Designing a minibinder against FabG

The target was bacterial 3-oxoacyl-[acyl-carrier-protein] reductase, FabG.

Target sequence: MDAFGRLDFAHNNAGTFAPGLITGLDEAEWHRVIAVNLTGVFLCMKYELPHLIESRGAIVNTSSVWGLIGGAGQSVYTASKHGVAGLTRSAAAEYGPQGVRVNAVGPGPIQTGMAANAPADKIEAVVSRTTMGRVAAASEVGEAVAWLCSSGSSFITGTVLPVDGGCLAS

Starting binder: MSRILEYPPVRLPGGIRQSKMYDVVREGNAYVFLYNAEPDEDDVEIAVAIAAVLFGVKPEELEVEVRPDRVIIRPRR

The predicted pose of the binder on its target:
Amino acid sequence: MDAFGRLDFAHNNAGTFAPGLITGLDEAEWHRVIAVNLTGVFLCMKYELPHLIESRGAIVNTSSVWGLIGGAGQSVYTASKHGVAGLTRSAAAEYGPQGVRVNAVGPGPIQTGMAANAPADKIEAVVSRTTMGRVAAASEVGEAVAWLCSSGSSFITGTVLPVDGGCLAS
Amino acid sequence: MSRILEYPPVRLPGGIRQSKMYDVVREGNAYVFLYNAEPDEDDVEIAVAIAAVLFGVKPEELEVEVRPDRVIIRPRR
């Protein structure tokens, strides 16, 4: 529980991945990614929901564009992020009658951290997936999360909102 | 790449929980849960539950070491 003594909003953000073709993916890596990305989100919501019912609050989970489409070499990540989208929909249906909204953001495939030091050709590959010709700043995802928690989105629940610079538009 | 995913803190009125765990790695006989801020008691409880699944044991069969940026979990001897 956070330092404020009540919980109005939750953002379940953390994730990991393991690249590789299905035929070469270590089963231990499969289990690790599922445990963190999917089981972890379930556990976060399990803890958060009793408090959010009291506050009539909101959850935002972090899915991915890979929670909406598939990517070669990203099977376990894709599966886990589709699972997060499914959990989001289920929780929205289950807790909407009690005033709790549950949504997800679906950021584009590469966001922050080591991407800042990536080779130019990898940057171009990532940018070419967007129609806007750039990757998002981390704050652009954060603003979408804040909006989904806010009263400005009061009739929005059960959705995965792409924050992807148009990756999914074509 | 994906080992460090940091989003800035979401600024909202009222109480907000924002997940701090950004990765889990295997080191020897332990799983190491990595956090971009100091894990709280709820973070540790979640990490223990995940580790129990990963090791196939009950939570009480785990040793837990908490550090400012990580939780290290392994089976008891």

Nothing was measured in a lab: every structure and effect described here was predicted by computer.

Round 1. L12M was computed to be neutral, so the starting binder remained the parent. In a binder loop, L12 had rested against target F9 and C149. The more flexible methionine found no lasting partner, the pose moved, and binder Y7 lost its packing. The contacts do not explain why these losses cost so little.

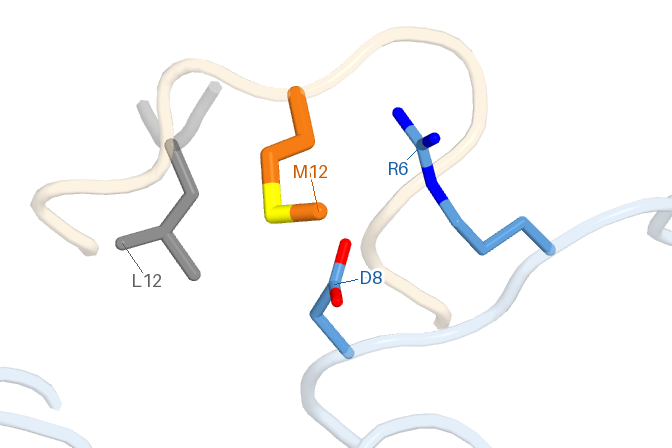
L12M near target R6 and D8, with the old binder overlaid on the new pose; close-ups show old side chains gray, new ones orange and target residues blue. Throughout, dashed lines are the polar contacts of just the one model drawn; a bond that most other predictions lack is treated as absent in the text.

Round 2. M1Y with D23S was computed to be unfavorable and was dropped. Binder M1 had no steady partner, whereas D23, on the first strand, hydrogen-bonded to target T16 and formed a salt bridge with target R32. The variant could not be placed reliably. Losing the charge may have mattered, though neither substitution was tested alone.

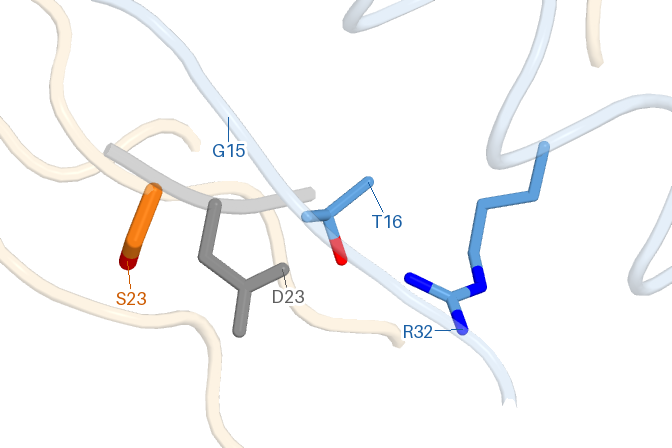
D23S with target G15, T16 and R32.

Round 3. Pairing I16Y with D23Y was computed to be unfavorable, and the parent stood. Binder I16, on the same strand, had leaned on target F9. No trustworthy pose emerged. Both rounds that removed D23's carboxylate fared poorly, which suggested it was useful, but Y16 could have shared the blame.

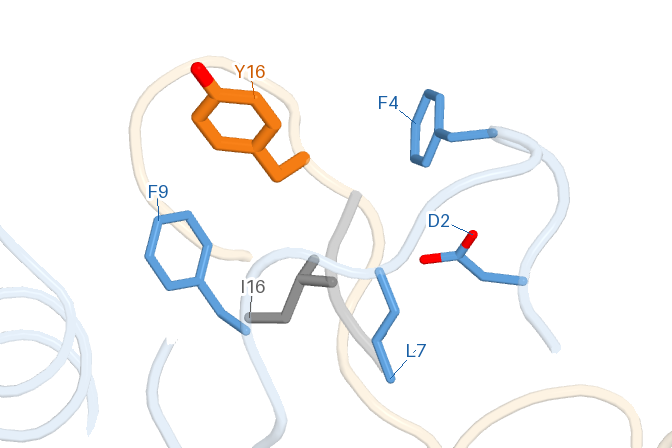
I16Y laid onto the earlier pose, with target D2, F4, L7 and F9.

Round 4. P8A with I16F was computed to be favorable and gave a new parent. Binder P8, in a loop, had packed against target A138 and S139, which alanine only grazed. F16 extended isoleucine's contact with target F9 to A10 and H11. The broad nonpolar ring was the likelier contributor, although the pair was not separated.

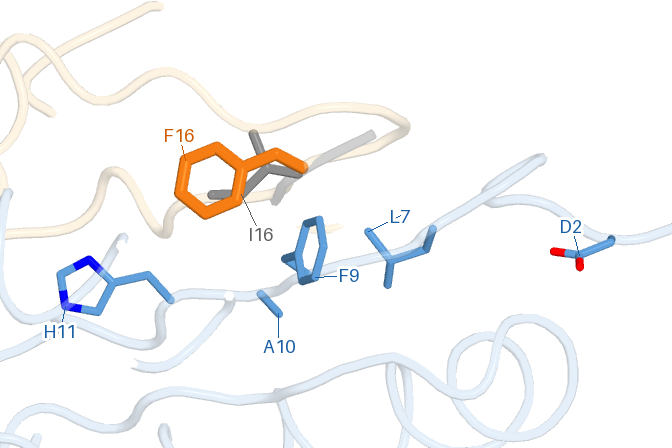
I16F with target D2, L7, F9, A10 and H11.

Round 5. I4W and Q18S together were computed to be strongly unfavorable and were discarded. Binder I4, in the first helix, had brushed target I110, Q111 and T112, while strand residue Q18 both packed against and hydrogen-bonded to target H11. With no dependable pose, tryptophan's bulk and serine's short reach both remained possible causes.

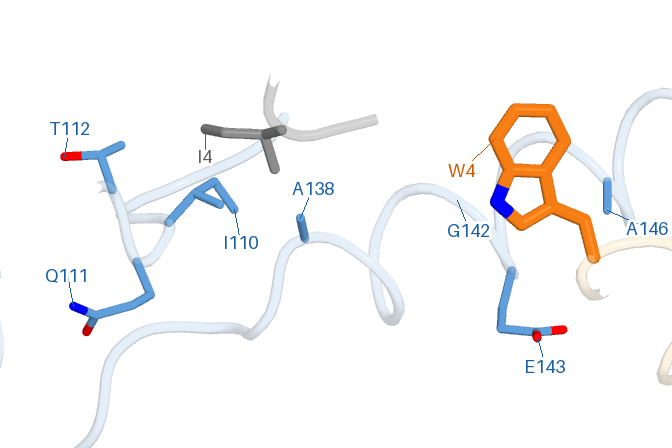
I4W laid onto the earlier pose, with target residues including I110, Q111 and T112.

Round 6. The combination of R17Q and Q18N was computed to be strongly unfavorable, leaving the parent in place. Binder R17 had paired its backbone with target F9 and H11 and formed a salt bridge with target E48. Glutamine lacks that charge, and asparagine shortened the side chain facing target H11. Either might explain why no convincing pose was found.

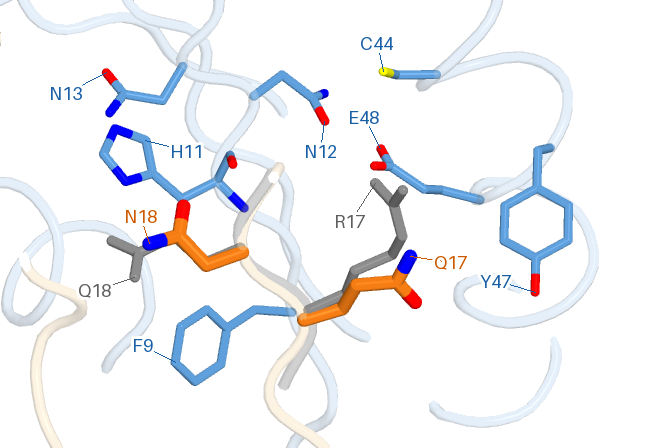
R17Q and Q18N with target residues including F9, H11 and E48.

Round 7. L5V with F16G was computed to be strongly unfavorable and was not kept. Binder L5, in the first helix, gave up only glancing contacts. G16, however, merely skimmed target L7 and F9 where the ring had packed broadly. Nearby, binder G15 lost its backbone bond to target F9, and binder L12 left target A146 and C149. Glycine probably removed packing and loosened the strand.

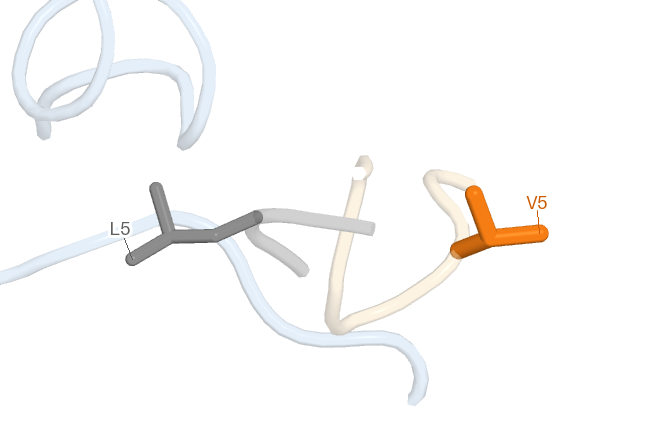
L5V with the old binder overlaid on the new pose and no target residue close enough to draw.

Round 8. Introducing I4P and Y22I was computed to make little difference, so the parent stayed. Binder P4 lost isoleucine's faint contacts, and strand position 22 grazed target G15 with either side chain. Neither position appeared to carry much of the interface.

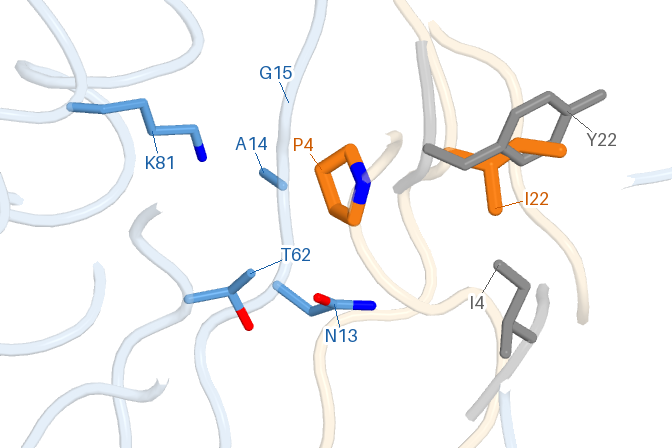
I4P and Y22I near target N13, A14 and G15, with the old binder overlaid on the new pose.

Round 9. Q18T with M21H was computed to be strongly unfavorable and was set aside. Binder T18 still packed against and hydrogen-bonded to target H11. Further along the strand, H21 exchanged methionine's packing on target A14 for contact with target G15 and a hydrogen bond to the target's N13 backbone. The pose shifted, but these contacts did not account for so large a setback.

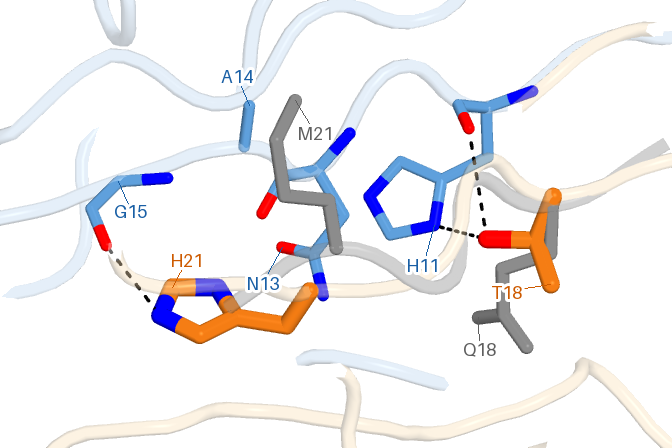
Q18T and M21H with target H11, N13, A14 and G15.

Round 10. S2L plus I4V was computed to be neutral and was not adopted. In the binder's first helix, L2 lightly touched target F17 and I110 where serine had no steady partner, and V4 settled against target G15. These small nonpolar contacts apparently added little.

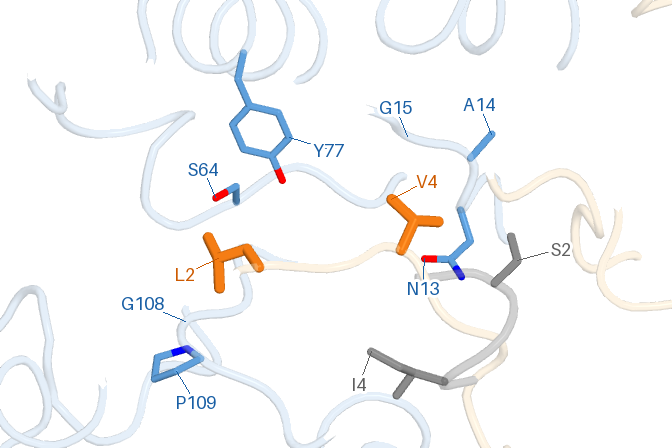
I4V and S2L with target residues including N13, A14 and G15, the old binder overlaid on the new pose.

Round 11. Combining F16G with R17S was computed to be strongly unfavorable, and the parent was retained. This removed both the ring lying against target F9, A10 and H11 and the charge paired with target E48. No reliable pose remained, consistent with these neighbors helping to anchor the binder strand.

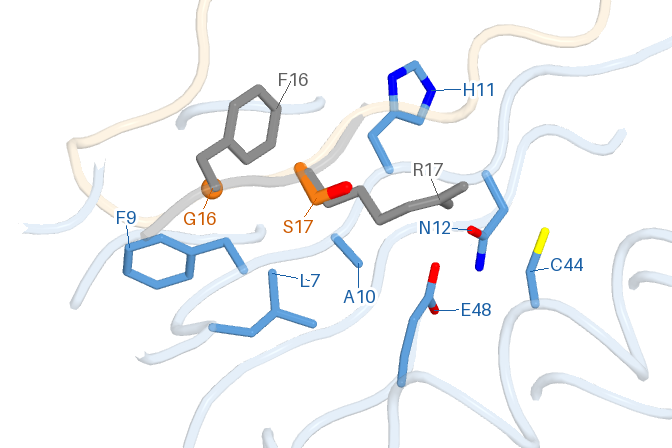
F16G and R17S with target residues including F9, A10, H11 and E48.

Round 12. M21L with A49E was computed to be favorable, and both were carried forward. Binder L21 touched target N13, A14 and V36 only lightly, where methionine had packed on A14. In the binder's second helix, E49 kept alanine's contact with target L43 and added a hydrogen bond to target Y47. A carboxylate suits a tyrosine hydroxyl, so that bond may have helped.

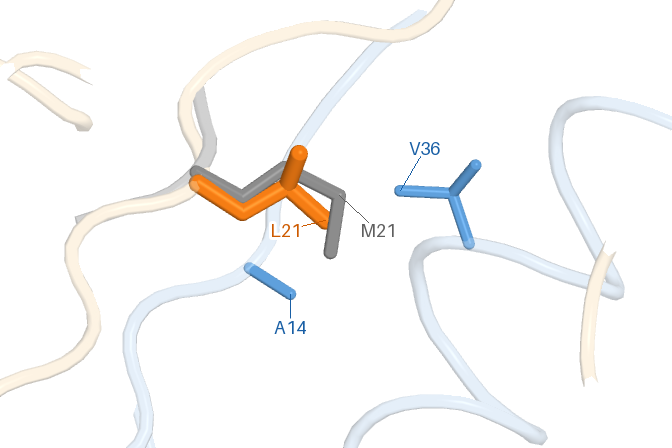
M21L with target A14 and V36.

Round 13. The pair S19M and K20L was computed to be favorable and entered the parent. Binder S19 had hydrogen-bonded to the target backbone at H11 and N13. M19 paired backbone to backbone with both and packed against target A14 and C44. L20 brushed target H11 and N13, where lysine had no steady contact. Binder L21 also gained backbone bonds to target N13 and G15, suggesting that the pair extended the strand pairing while adding nonpolar packing.

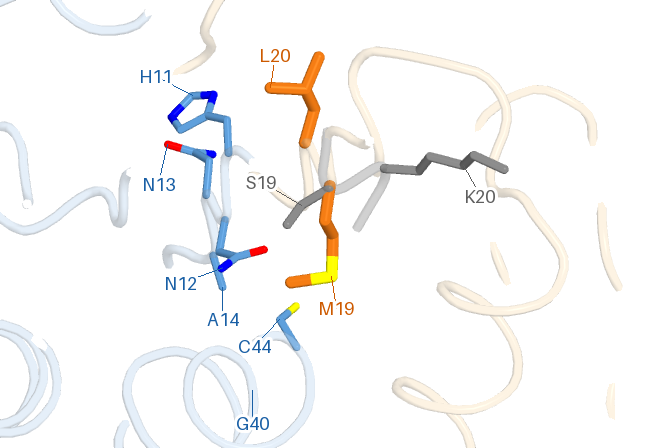
S19M and K20L with target residues including H11, N13, A14 and C44.

Round 14. D42V alone was computed to be favorable and was kept. In the binder's second helix, aspartate had hardly reached target M1, whereas valine packed against target F4 and Y47. The pose adjusted, bringing binder R17 onto target F4 while a few contacts elsewhere lapsed. A nonpolar side chain probably suited these aromatic rings better than a charge.

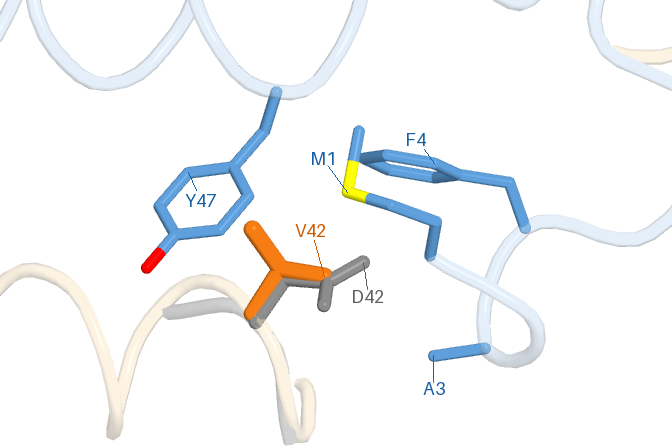
D42V with target M1, A3, F4 and Y47.

Round 15. P9L with V24I was computed to be unfavorable and was dropped. Binder loop residue P9 had packed against target E143, while leucine only grazed target A146 and C149. On the strand, I24 kept valine's contact with target V36 but lost its backbone hydrogen bond to target R32. Binder Y31 also left target R32. New salt bridges, from binder R11 to target E143 and binder D23 to target R32, apparently did not compensate.

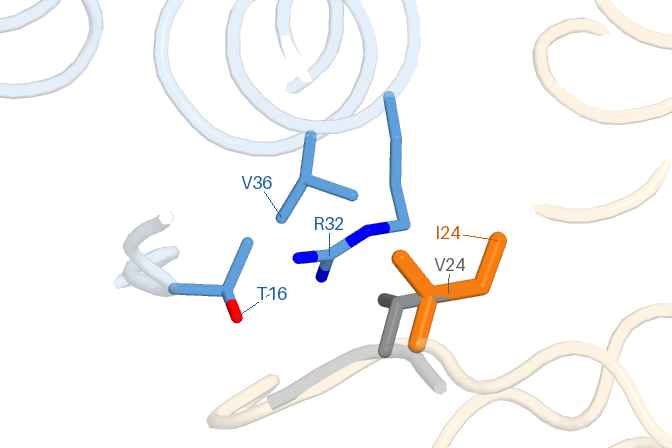
V24I with target T16, R32 and V36.

The best design came from round 14 and carried P8A, I16F, S19M, K20L, M21L, D42V and A49E. It was computed to be far more favorable than the start, with a confidently predicted interface.

Final binder: MSRILEYAPVRLPGGFRQMLLYDVVREGNAYVFLYNAEPDEVDVEIAVEIAAVLFGVKPEELEVEVRPDRVIIRPRR

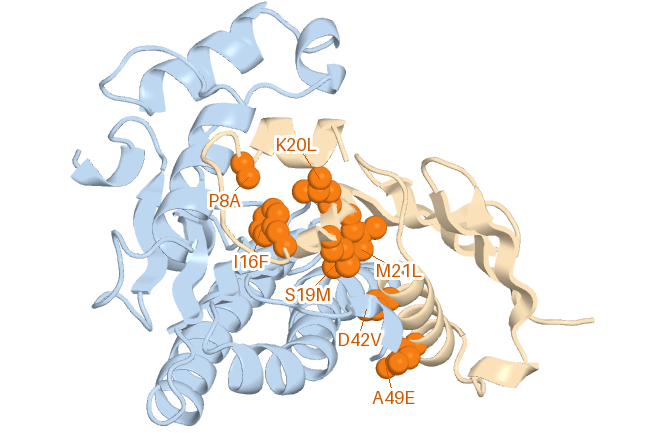
The whole final complex, with the target pale blue, the binder pale orange and side chains that differ from the start as orange spheres.

The predictions favor a binder whose backbone, from G15 to D23, pairs with the target from D8 to G15. Along that stretch they favor phenylalanine at binder position 16 against target F9, arginine at 17 for target E48, glutamine at 18 beside target H11, nonpolar side chains at 19 and 21 near target A14, and aspartate at 23 by target T16. On the binder's second helix, they favor nonpolar V42, I46, I50 and L54 along the target helix from R32 to Y47, with E49 hydrogen-bonding to target Y47.

They argue against glycine at binder position 16, a negative charge at 42, replacing R17, Q18 or D23, and the pairing of P9L with V24I. Of these preferences, only valine over aspartate at 42 was isolated by a single substitution, so the others remain inferences.